# Shaping a minibinder against a STAS domain

Look first at the methionine at the very tip of the target chain, a flexible, oily side chain followed by a run of positive charges. Our target is a STAS domain-containing protein from a Planctomycetales bacterium, and our binder has 94 residues. Every structure and verdict here comes from a computer's prediction of the interface, not from the bench.

The target: MKRRNVLDIDLLDDAIFVTPKQNIGSLMDLELRDACAELNKVVDDNQVRYAIVDLAHLNYFGSSVLDWMISLWKHVKLQNGGLALCNVSPVGMEILQTSNLDSRWTIAGTRAEALAKLRENEPADSE

The starting binder: GLKLKFFDENGNELDVKGVVSSSDLEKIIDAVVEALEKIYELEEDDGEYAVIYAKERKMAFLFVNLRVDGEEKDLYVKAKIEGDKVKVTIKELN

Folding the sequences together gives this model.
Amino acid sequence: MKRRNVLDIDLLDDAIFVTPKQNIGSLMDLELRDACAELNKVVDDNQVRYAIVDLAHLNYFGSSVLDWMISLWKHVKLQNGGLALCNVSPVGMEILQTSNLDSRWTIAGTRAEALAKLRENEPADSE
Amino acid sequence: GLKLKFFDENGNELDVKGVVSSSDLEKIIDAVVEALEKIYELEEDDGEYAVIYAKERKMAFLFVNLRVDGEEKDLYVKAKIEGDKVKVTIKELN
């Protein structure tokens, strides 16, 4: 069997920490849809509520990466959770602001801060 | 080393054996792939897989697409290190 790709995550309790690699935006645009569906299955299987996307390796990202994050966000919202970003570059912030996503997503300096903010903003029926 | 045990989604143990001499998860993945090729009697080019690796939980999730007798089969495979063994669960999606 041929190996396609590997997506590394840190799965901790009901949260995932996903770090896109620098090469994800150029070579893997067509594969991002498959990776998104696979990640969503892992989210469902492990009852994940919180997704923290760490953009440390992406100074710039295109619409495919943005669509991937939107899909993940919608998925964790169905679990009464949320999506946060950390390590967002100045260019990344401009992209989010132009897309009006900077007001919809939690943005923090670190992974730990991002998760803490998501848990403080839990819906009323969260445990 | 660690020993691999394989199960279907109903918890039935499959008659496939694997041994991993280290805690290297890449070796676990390679052993799982080799065992799947034997379970489904695959030729070298009969499939592909992607891996999502959850290092902190010592878990790997494999998304396997097989071509068997002209038909496609999709598998969702979980591998988790539990103590001194690796539990592998295979779920057919179609």
């Amino acid at each position: 069997m041929k190996r396609r790709n590997v997506l590394d995550i840190d799965l901790l309790d009901d949260a995932i920490f996903v770090t896109p690699k620098q090469n994800i935006g150029s070579l893997m645009d067509l594969e991002l849809r498959d990776a998104c569906a696979e990640l969503n299955k892992v989210v469902d299987d492990n009852q994940v509520r919180y997704a923290i996307v760490d953009l440390a390796h992406l100074n710039y990202f295109g619409s495919s990466v943005l669509d991937w994050m939107i899909s993940l966000w919608k998925h964790v919202k169905l679990q009464n959770g949320g999506l946060a970003l950390c390590n967002v570059s100045p260019v990344g912030m401009e992209i989010l602001q132009t897309s009006n996503l900077d007001s919809r997503w939690t943005i923090a300096g670190t992974r730990a801060e991002a998760l803490a903010k998501l848990r403080e903003n839990e819906p009323a029926d969260s445990e | 080393g660690l020993k691999l045990k394989f199960f279907d989604e109903n918890g039935n143990e499959l008659d496939v054996k694997g041994v991993v001499s280290s805690s290297d998860l890449e070796k676990i993945i390679d052993a799982v792939v080799e065992a799947l090729e034997k379970i489904y009697e695959l030729e070298e080019d009969d499939g592909e897989y992607a891996v999502i690796y959850a290092k902190e939980r010592k878990m790997a999730f494999l998304f396997v697409n097989l071509r068997v007798d002209g038909e496609e089969k999709d598998l969702y495979v979980k591998a988790k290190i539990e103590g001194d063994k690796v539990k592998v669960t295979i779920k057919e999606l179609n």

The site spans that tail, a strand and a helix. Each variant is built on the working design, the best so far, and substitutions always refer to the binder.

## p.Ala50Asn + p.Tyr53Arg

We begin on the binder's third strand, where Ala50 rests on target Arg4 and Tyr53 grazes target Ile9. The binder with this pair is a far stronger predicted hit, and becomes our working design.

Arg53 forms backbone hydrogen bonds with target Ile9 and Leu11 and a salt bridge with Asp10, despite the target's Arg3 nearby. Asn50 makes little contact. Strand pairing plausibly explains the gain, though neither substitution is tested alone.

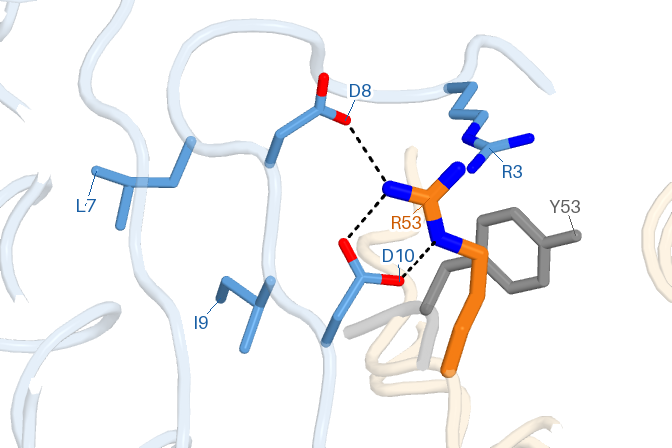
The site of p.Tyr53Arg beside target Arg3, Ile9 and Asp10, with the old side chain gray, the new orange and the target blue. These views use one predicted model apiece and draw its polar contacts as dashes; the text follows the consensus of the predictions, so the two can differ.

## p.Phe63Gln + p.Leu66Arg

On the fourth strand, Phe63 lies against the target helix at Glu38, Lys41 and Val42, while Leu66 brushes target Met1. Our annotation: these substitutions make predicted binding worse.

Gln63 hydrogen-bonds to the backbone of target Glu38 but leaves Val42, and Arg66 finds no steady partner. Lost hydrophobic cover may outweigh new polar contacts at the target's tail.

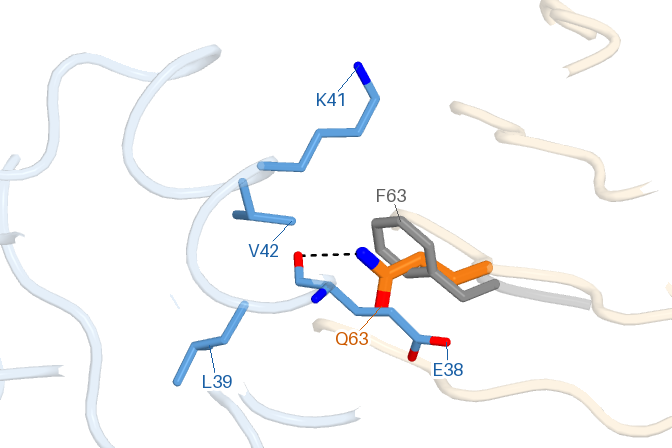
Here is p.Phe63Gln with target Glu38, Lys41 and Val42.

## p.Leu36Phe + p.Tyr49Phe

Leu36, in the binder's helix, touches target Met1; Tyr49 runs along the target's first four residues. Carrying both phenylalanines, the binder is predicted to be weaker.

Both keep their contacts, so the interface offers no clear explanation.

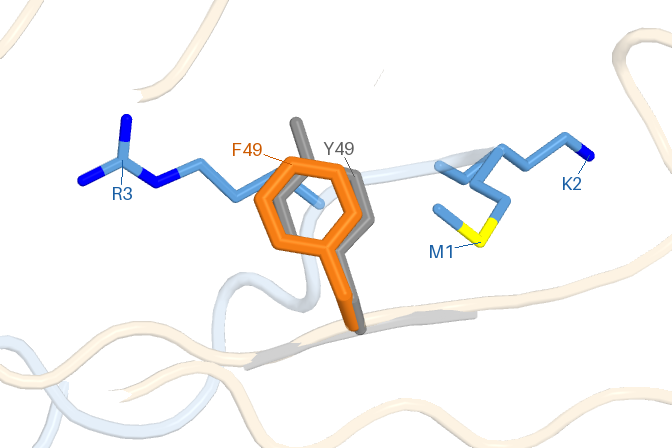
We see p.Tyr49Phe against target Met1, Lys2 and Arg3.

## p.Glu26Thr + p.Arg57Lys

Helix residue Glu26 pairs with target Arg3. Loop residue Arg57 leans on target Leu11 and Asn46 and hydrogen-bonds to Asn46 and the Asp13 backbone. Once both are replaced, the binder is expected to grip far more loosely.

Thr26 loses the salt bridge, and Lys57 only skims its neighbors. Lysine keeps the charge, but probably cannot bridge partners as arginine's broad tip does.

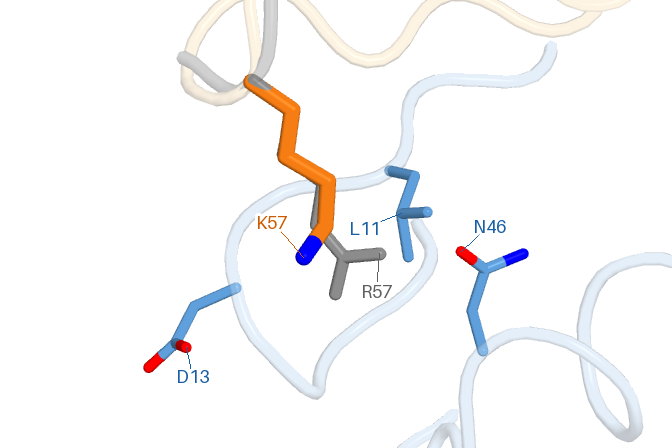
This is p.Arg57Lys near target Leu11, Asp13 and Asn46.

## p.Glu37Asp + p.Glu44Trp

Glu37, on the helix, cradles target Met1 and hydrogen-bonds to its backbone; loop residue Glu44 grazes Met1 and Lys2. Introduce these substitutions and you get a steep decline in predicted binding.

No reliable pose emerges. Aspartate may fall short, or tryptophan may crowd the tail.

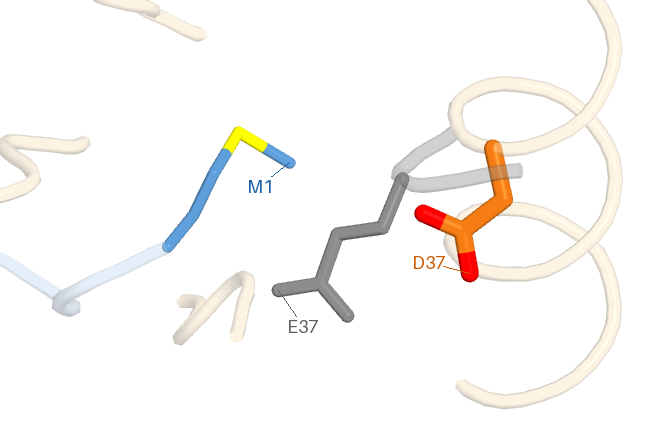
Overlaid on the earlier pose, p.Glu37Asp appears beside target Met1.

## p.Glu26Gln + p.Phe61Leu

Glu26 has its salt bridge with target Arg3, and Phe61, on the fourth strand, covers target Val42. The binder with these substitutions is a weaker predicted hit.

Leu61 still reaches that valine, but neutral Gln26 hardly meets the arginine. Lost charge pairing is a likely contributor.

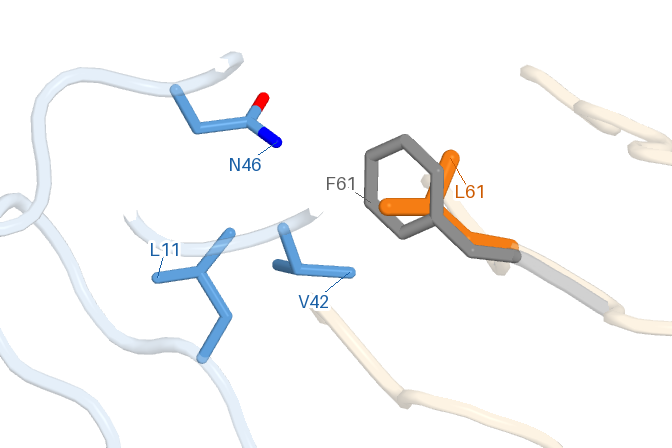
The view shows p.Phe61Leu with target Leu11, Val42 and Asn46.

## p.Val19Glu + p.Glu48Tyr + p.Asn65Arg

Among these strand residues, Val19 has no steady target contact, Glu48 salt-bridges target Arg4, and Asn65 hydrogen-bonds to it. We annotate this trio as improving predicted binding, and carry it forward.

Tyr48 packs against that arginine, Arg65 pairs with target Asp34, and Glu19 stays uninvolved. The binder's Asn50 also engages target Asn5. A new anchor on the target helix may more than repay the lost salt bridge.

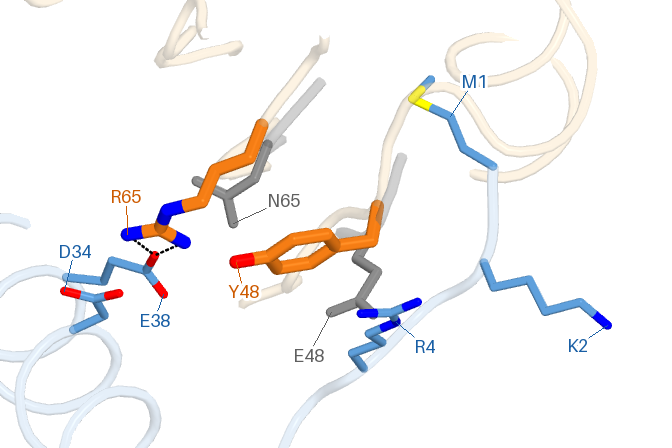
Here are p.Glu48Tyr + p.Asn65Arg around target Arg4, Asp34 and Glu38.

## p.Tyr48Leu + p.Asn50Ile + p.Arg57Lys

Tyr48 rests on target Arg4, Asn50 hydrogen-bonds to target Asn5 and Glu38, and Arg57 links target Asp13 and Asn46. Carrying all three substitutions, the binder is modelled as far weaker.

Its placement becomes uncertain. Isoleucine cannot make asparagine's side-chain hydrogen bonds, and lysine at 57 is again suspect, but we cannot divide the blame.

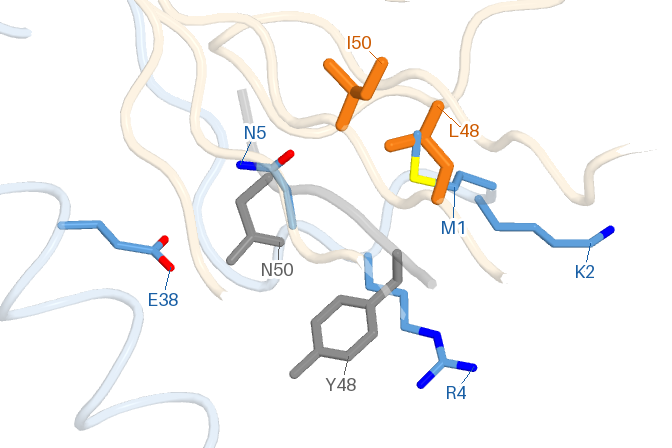
Laid onto the earlier pose, p.Asn50Ile + p.Tyr48Leu appear near target Arg4, Asn5 and Glu38.

## p.Leu62Ile + p.Tyr76Glu

Leu62 has no lasting target contact. Tyr76, on the fifth strand, touches target Lys41 and hydrogen-bonds to target Asp45. Once these substitutions are made, the binder is expected to grip more tightly, so we keep both.

Glu76 salt-bridges the lysine, apparently worth the cost of sitting near the aspartate. Ile62 still makes no contact, though it could act through the fold.

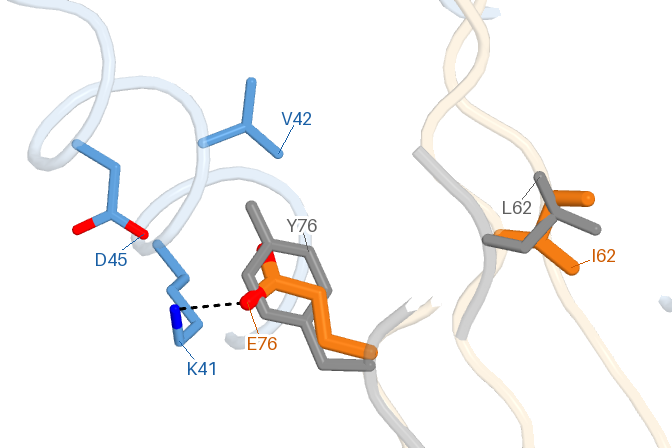
We see p.Tyr76Glu + p.Leu62Ile with target Lys41, Val42 and Asp45.

## p.Glu41Asp + p.Glu56Arg + p.Ile81Val

The binder's Glu41 and Ile81 have no steady partners on the target; loop residue Glu56 touches target Leu12 and hydrogen-bonds to the Asp13 backbone. Introduce this trio and you get essentially no shift in predicted binding. The working design stands.

Arg56 swaps that hydrogen bond for a salt bridge with the same aspartate, seemingly an even trade. The others remain uninvolved.

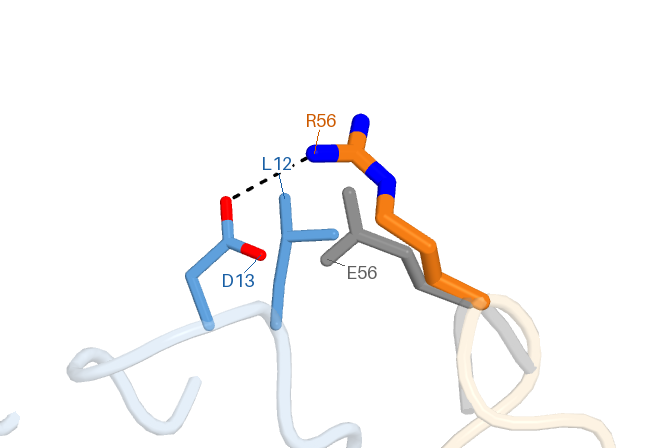
This is p.Glu56Arg beside target Leu12 and Asp13.

## p.Tyr48Glu + p.Ile52Phe + p.Ala54Asp

Along the third strand, Tyr48 meets target Arg4 and Asp34, Ile52 sits on target Ile9 and Val42, and Ala54 on target Leu11. The binder with these substitutions is a weaker predicted hit.

Glu48 regains its salt bridge and Phe52 touches more of the groove between strand and helix, yet the binder's Arg57 and Phe61 lose contacts. Perhaps the ring wedges the surfaces apart, or Asp54 suits its leucine neighbor poorly.

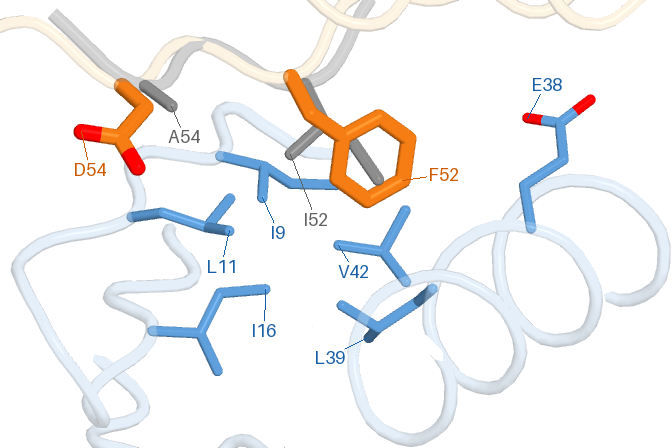
Here are p.Ile52Phe + p.Ala54Asp among target Ile9, Leu11, Leu39 and Val42.

## p.Asn12Lys + p.Gly18Ala + p.Glu56Arg

Asn12 and Gly18 make no steady target contact, while Glu56 meets target Leu12 and Asp13. Our annotation: the binder is predicted to bind about the same, and we leave these substitutions behind.

Arg56 again pairs with the aspartate, and the other two stay out of the interface, consistent with an even exchange.

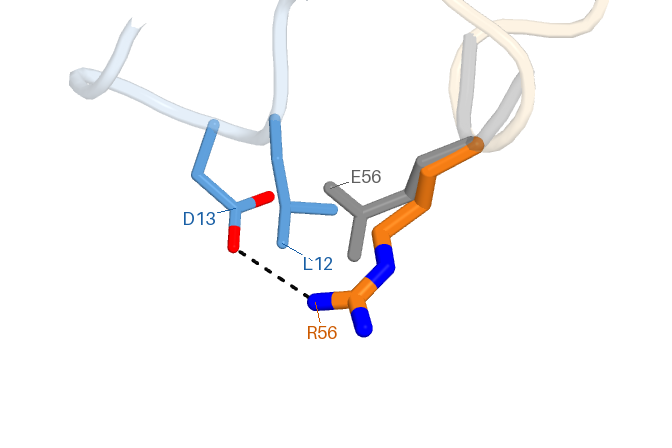
The view shows p.Glu56Arg with target Leu12 and Asp13.

## p.Ile52His + p.Glu56Asp + p.Arg57Thr

Ile52 occupies the groove at target Ile9 and Val42, while Glu56 and Arg57 both hold the backbone of target Asp13. Carrying these substitutions, the binder is expected to be far weaker.

His52 hydrogen-bonds to target Glu38 but leaves Val42, Asp56 sits near like-charged target Asp10, and Thr57 scarcely reaches the target. The binder's Arg53 also loses part of its hold, suggesting this whole edge loosens.

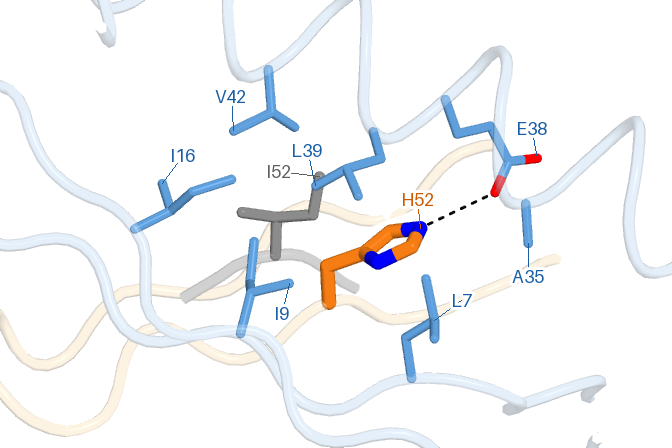
We see p.Ile52His among target Leu7, Ile9, Glu38 and Val42.

## p.Glu44Leu + p.Phe63Tyr

Glu44 now shares a backbone hydrogen bond with target Met1, and Phe63 covers target Glu38 and Val42. Once both are changed, the modelled grip is looser.

Tyr63 keeps that packing, but Leu44 only brushes the methionine. The lost tail contact is the visible suspect, though the added hydroxyl might matter too.

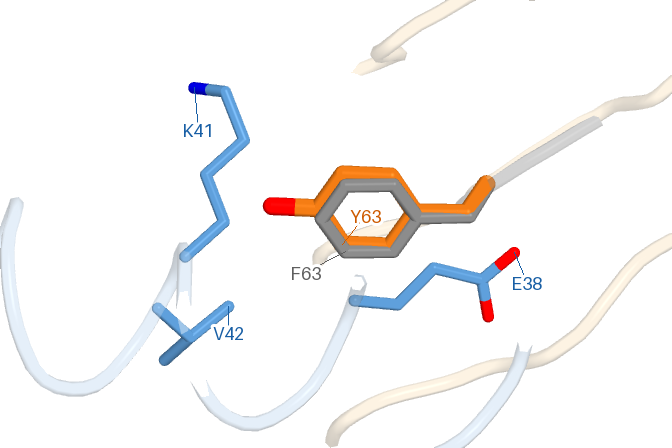
This is p.Phe63Tyr against target Glu38, Lys41 and Val42.

## p.Gly1Met + p.Glu56Arg

The binder's Gly1 has no steady target contact; Glu56 lies by target Leu12 and Asp13. Introduce this pair and predicted binding stays about level, so the working design remains.

The new methionine finds no partner, and Arg56 again forms its salt bridge, apparently without net benefit.

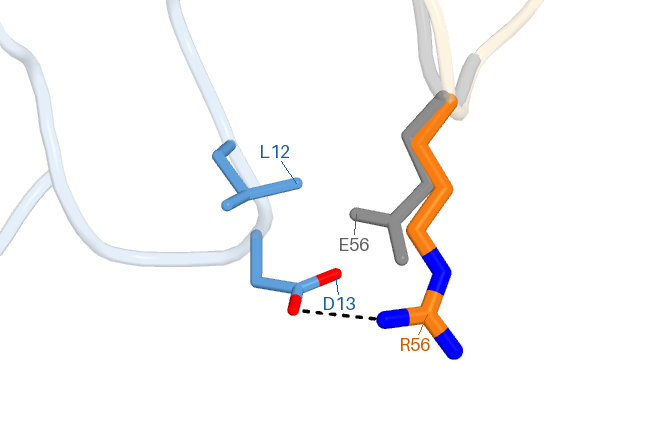
Here p.Glu56Arg sits beside target Leu12 and Asp13.

## p.Glu56Met + p.Leu66Phe + p.Glu76Asp

Glu56 holds the backbone of target Asp13, Leu66 has no steady target contact, and Glu76 pairs with target Lys41. The binder with these substitutions is a far weaker predicted hit.

There is no dependable pose to inspect. Methionine gives up a polar tip, phenylalanine may strain the fold, and aspartate may miss the lysine.

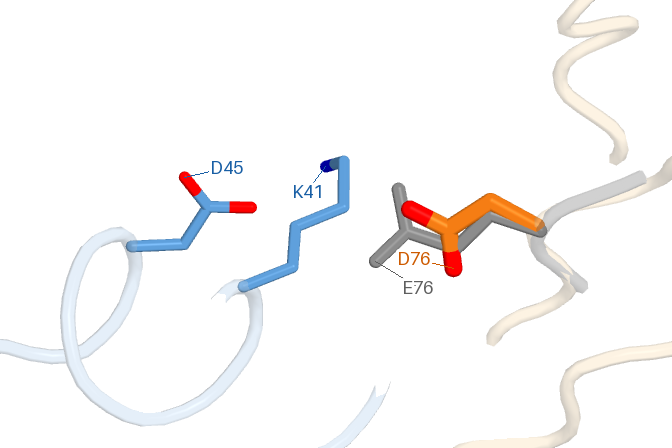
Overlaid on the earlier pose, p.Glu76Asp appears with target Lys41 and Asp45.

## p.Glu26Asp + p.Tyr49Phe + p.Phe61His

Glu26 pairs with target Arg3, Tyr49 lines the tail, and Phe61 covers target Val42. We annotate these substitutions as making predicted binding far worse.

Phe49 keeps its contacts, but Asp26 loses the arginine and His61 barely meets the valine. Position 26 seems to need length as well as charge, and 61 an oily surface.

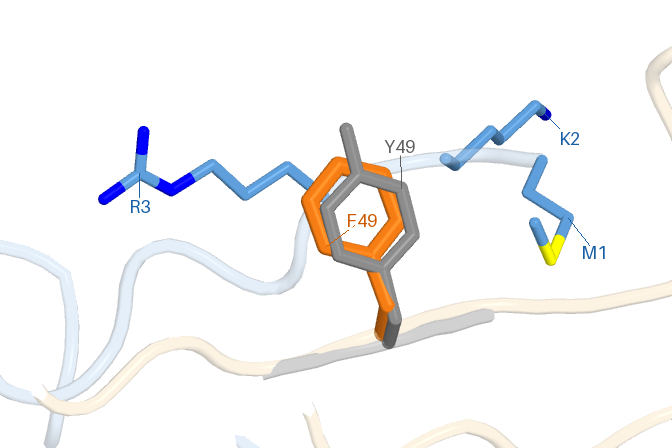
The view shows p.Tyr49Phe along target Met1, Lys2 and Arg3.

## What this target wants

Our best design carries p.Val19Glu + p.Glu48Tyr + p.Ala50Asn + p.Tyr53Arg + p.Leu62Ile + p.Asn65Arg + p.Tyr76Glu. It has a confidently modelled interface and is predicted to bind far better than the start.

Its sequence: GLKLKFFDENGNELDVKGEVSSSDLEKIIDAVVEALEKIYELEEDDGYYNVIRAKERKMAFIFVRLRVDGEEKDLEVKAKIEGDKVKVTIKELN

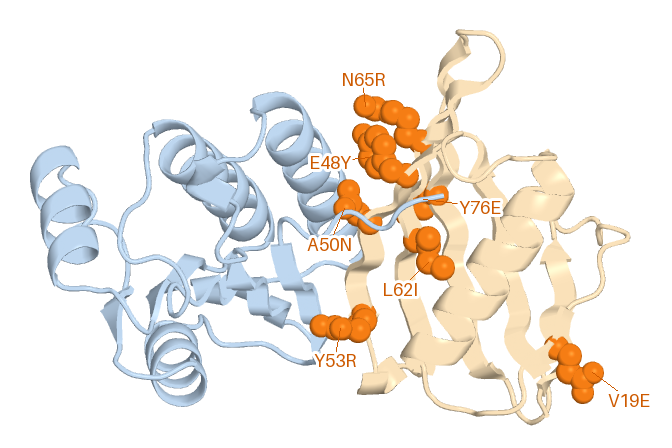
The final complex shows the target pale blue, the binder pale orange and the substituted side chains as orange spheres.

The predictions favor a binder strand that pairs with the target's backbone, through Gly47 and Tyr49 at the tail and Arg53 farther along. They favor enclosing target Met1 with the binder's Val33, Glu37, Leu42, Tyr49 and Val64, and covering target Val42 with hydrophobic Ile52, Phe61 and Phe63.

Around this core, they favor long, complementary side chains: Glu26 for target Arg3, Arg53 for Asp8 and Asp10, Arg65 for Asp34, Glu76 for Lys41, and Arg57 for Asp13 and Asn46. Binder position 56 accepts glutamate or arginine.

Since the substitutions come in groups, the warnings are inferences: avoid shortening the glutamates at 26, 37 and 76, replacing Arg57, or making the hydrophobic patch polar.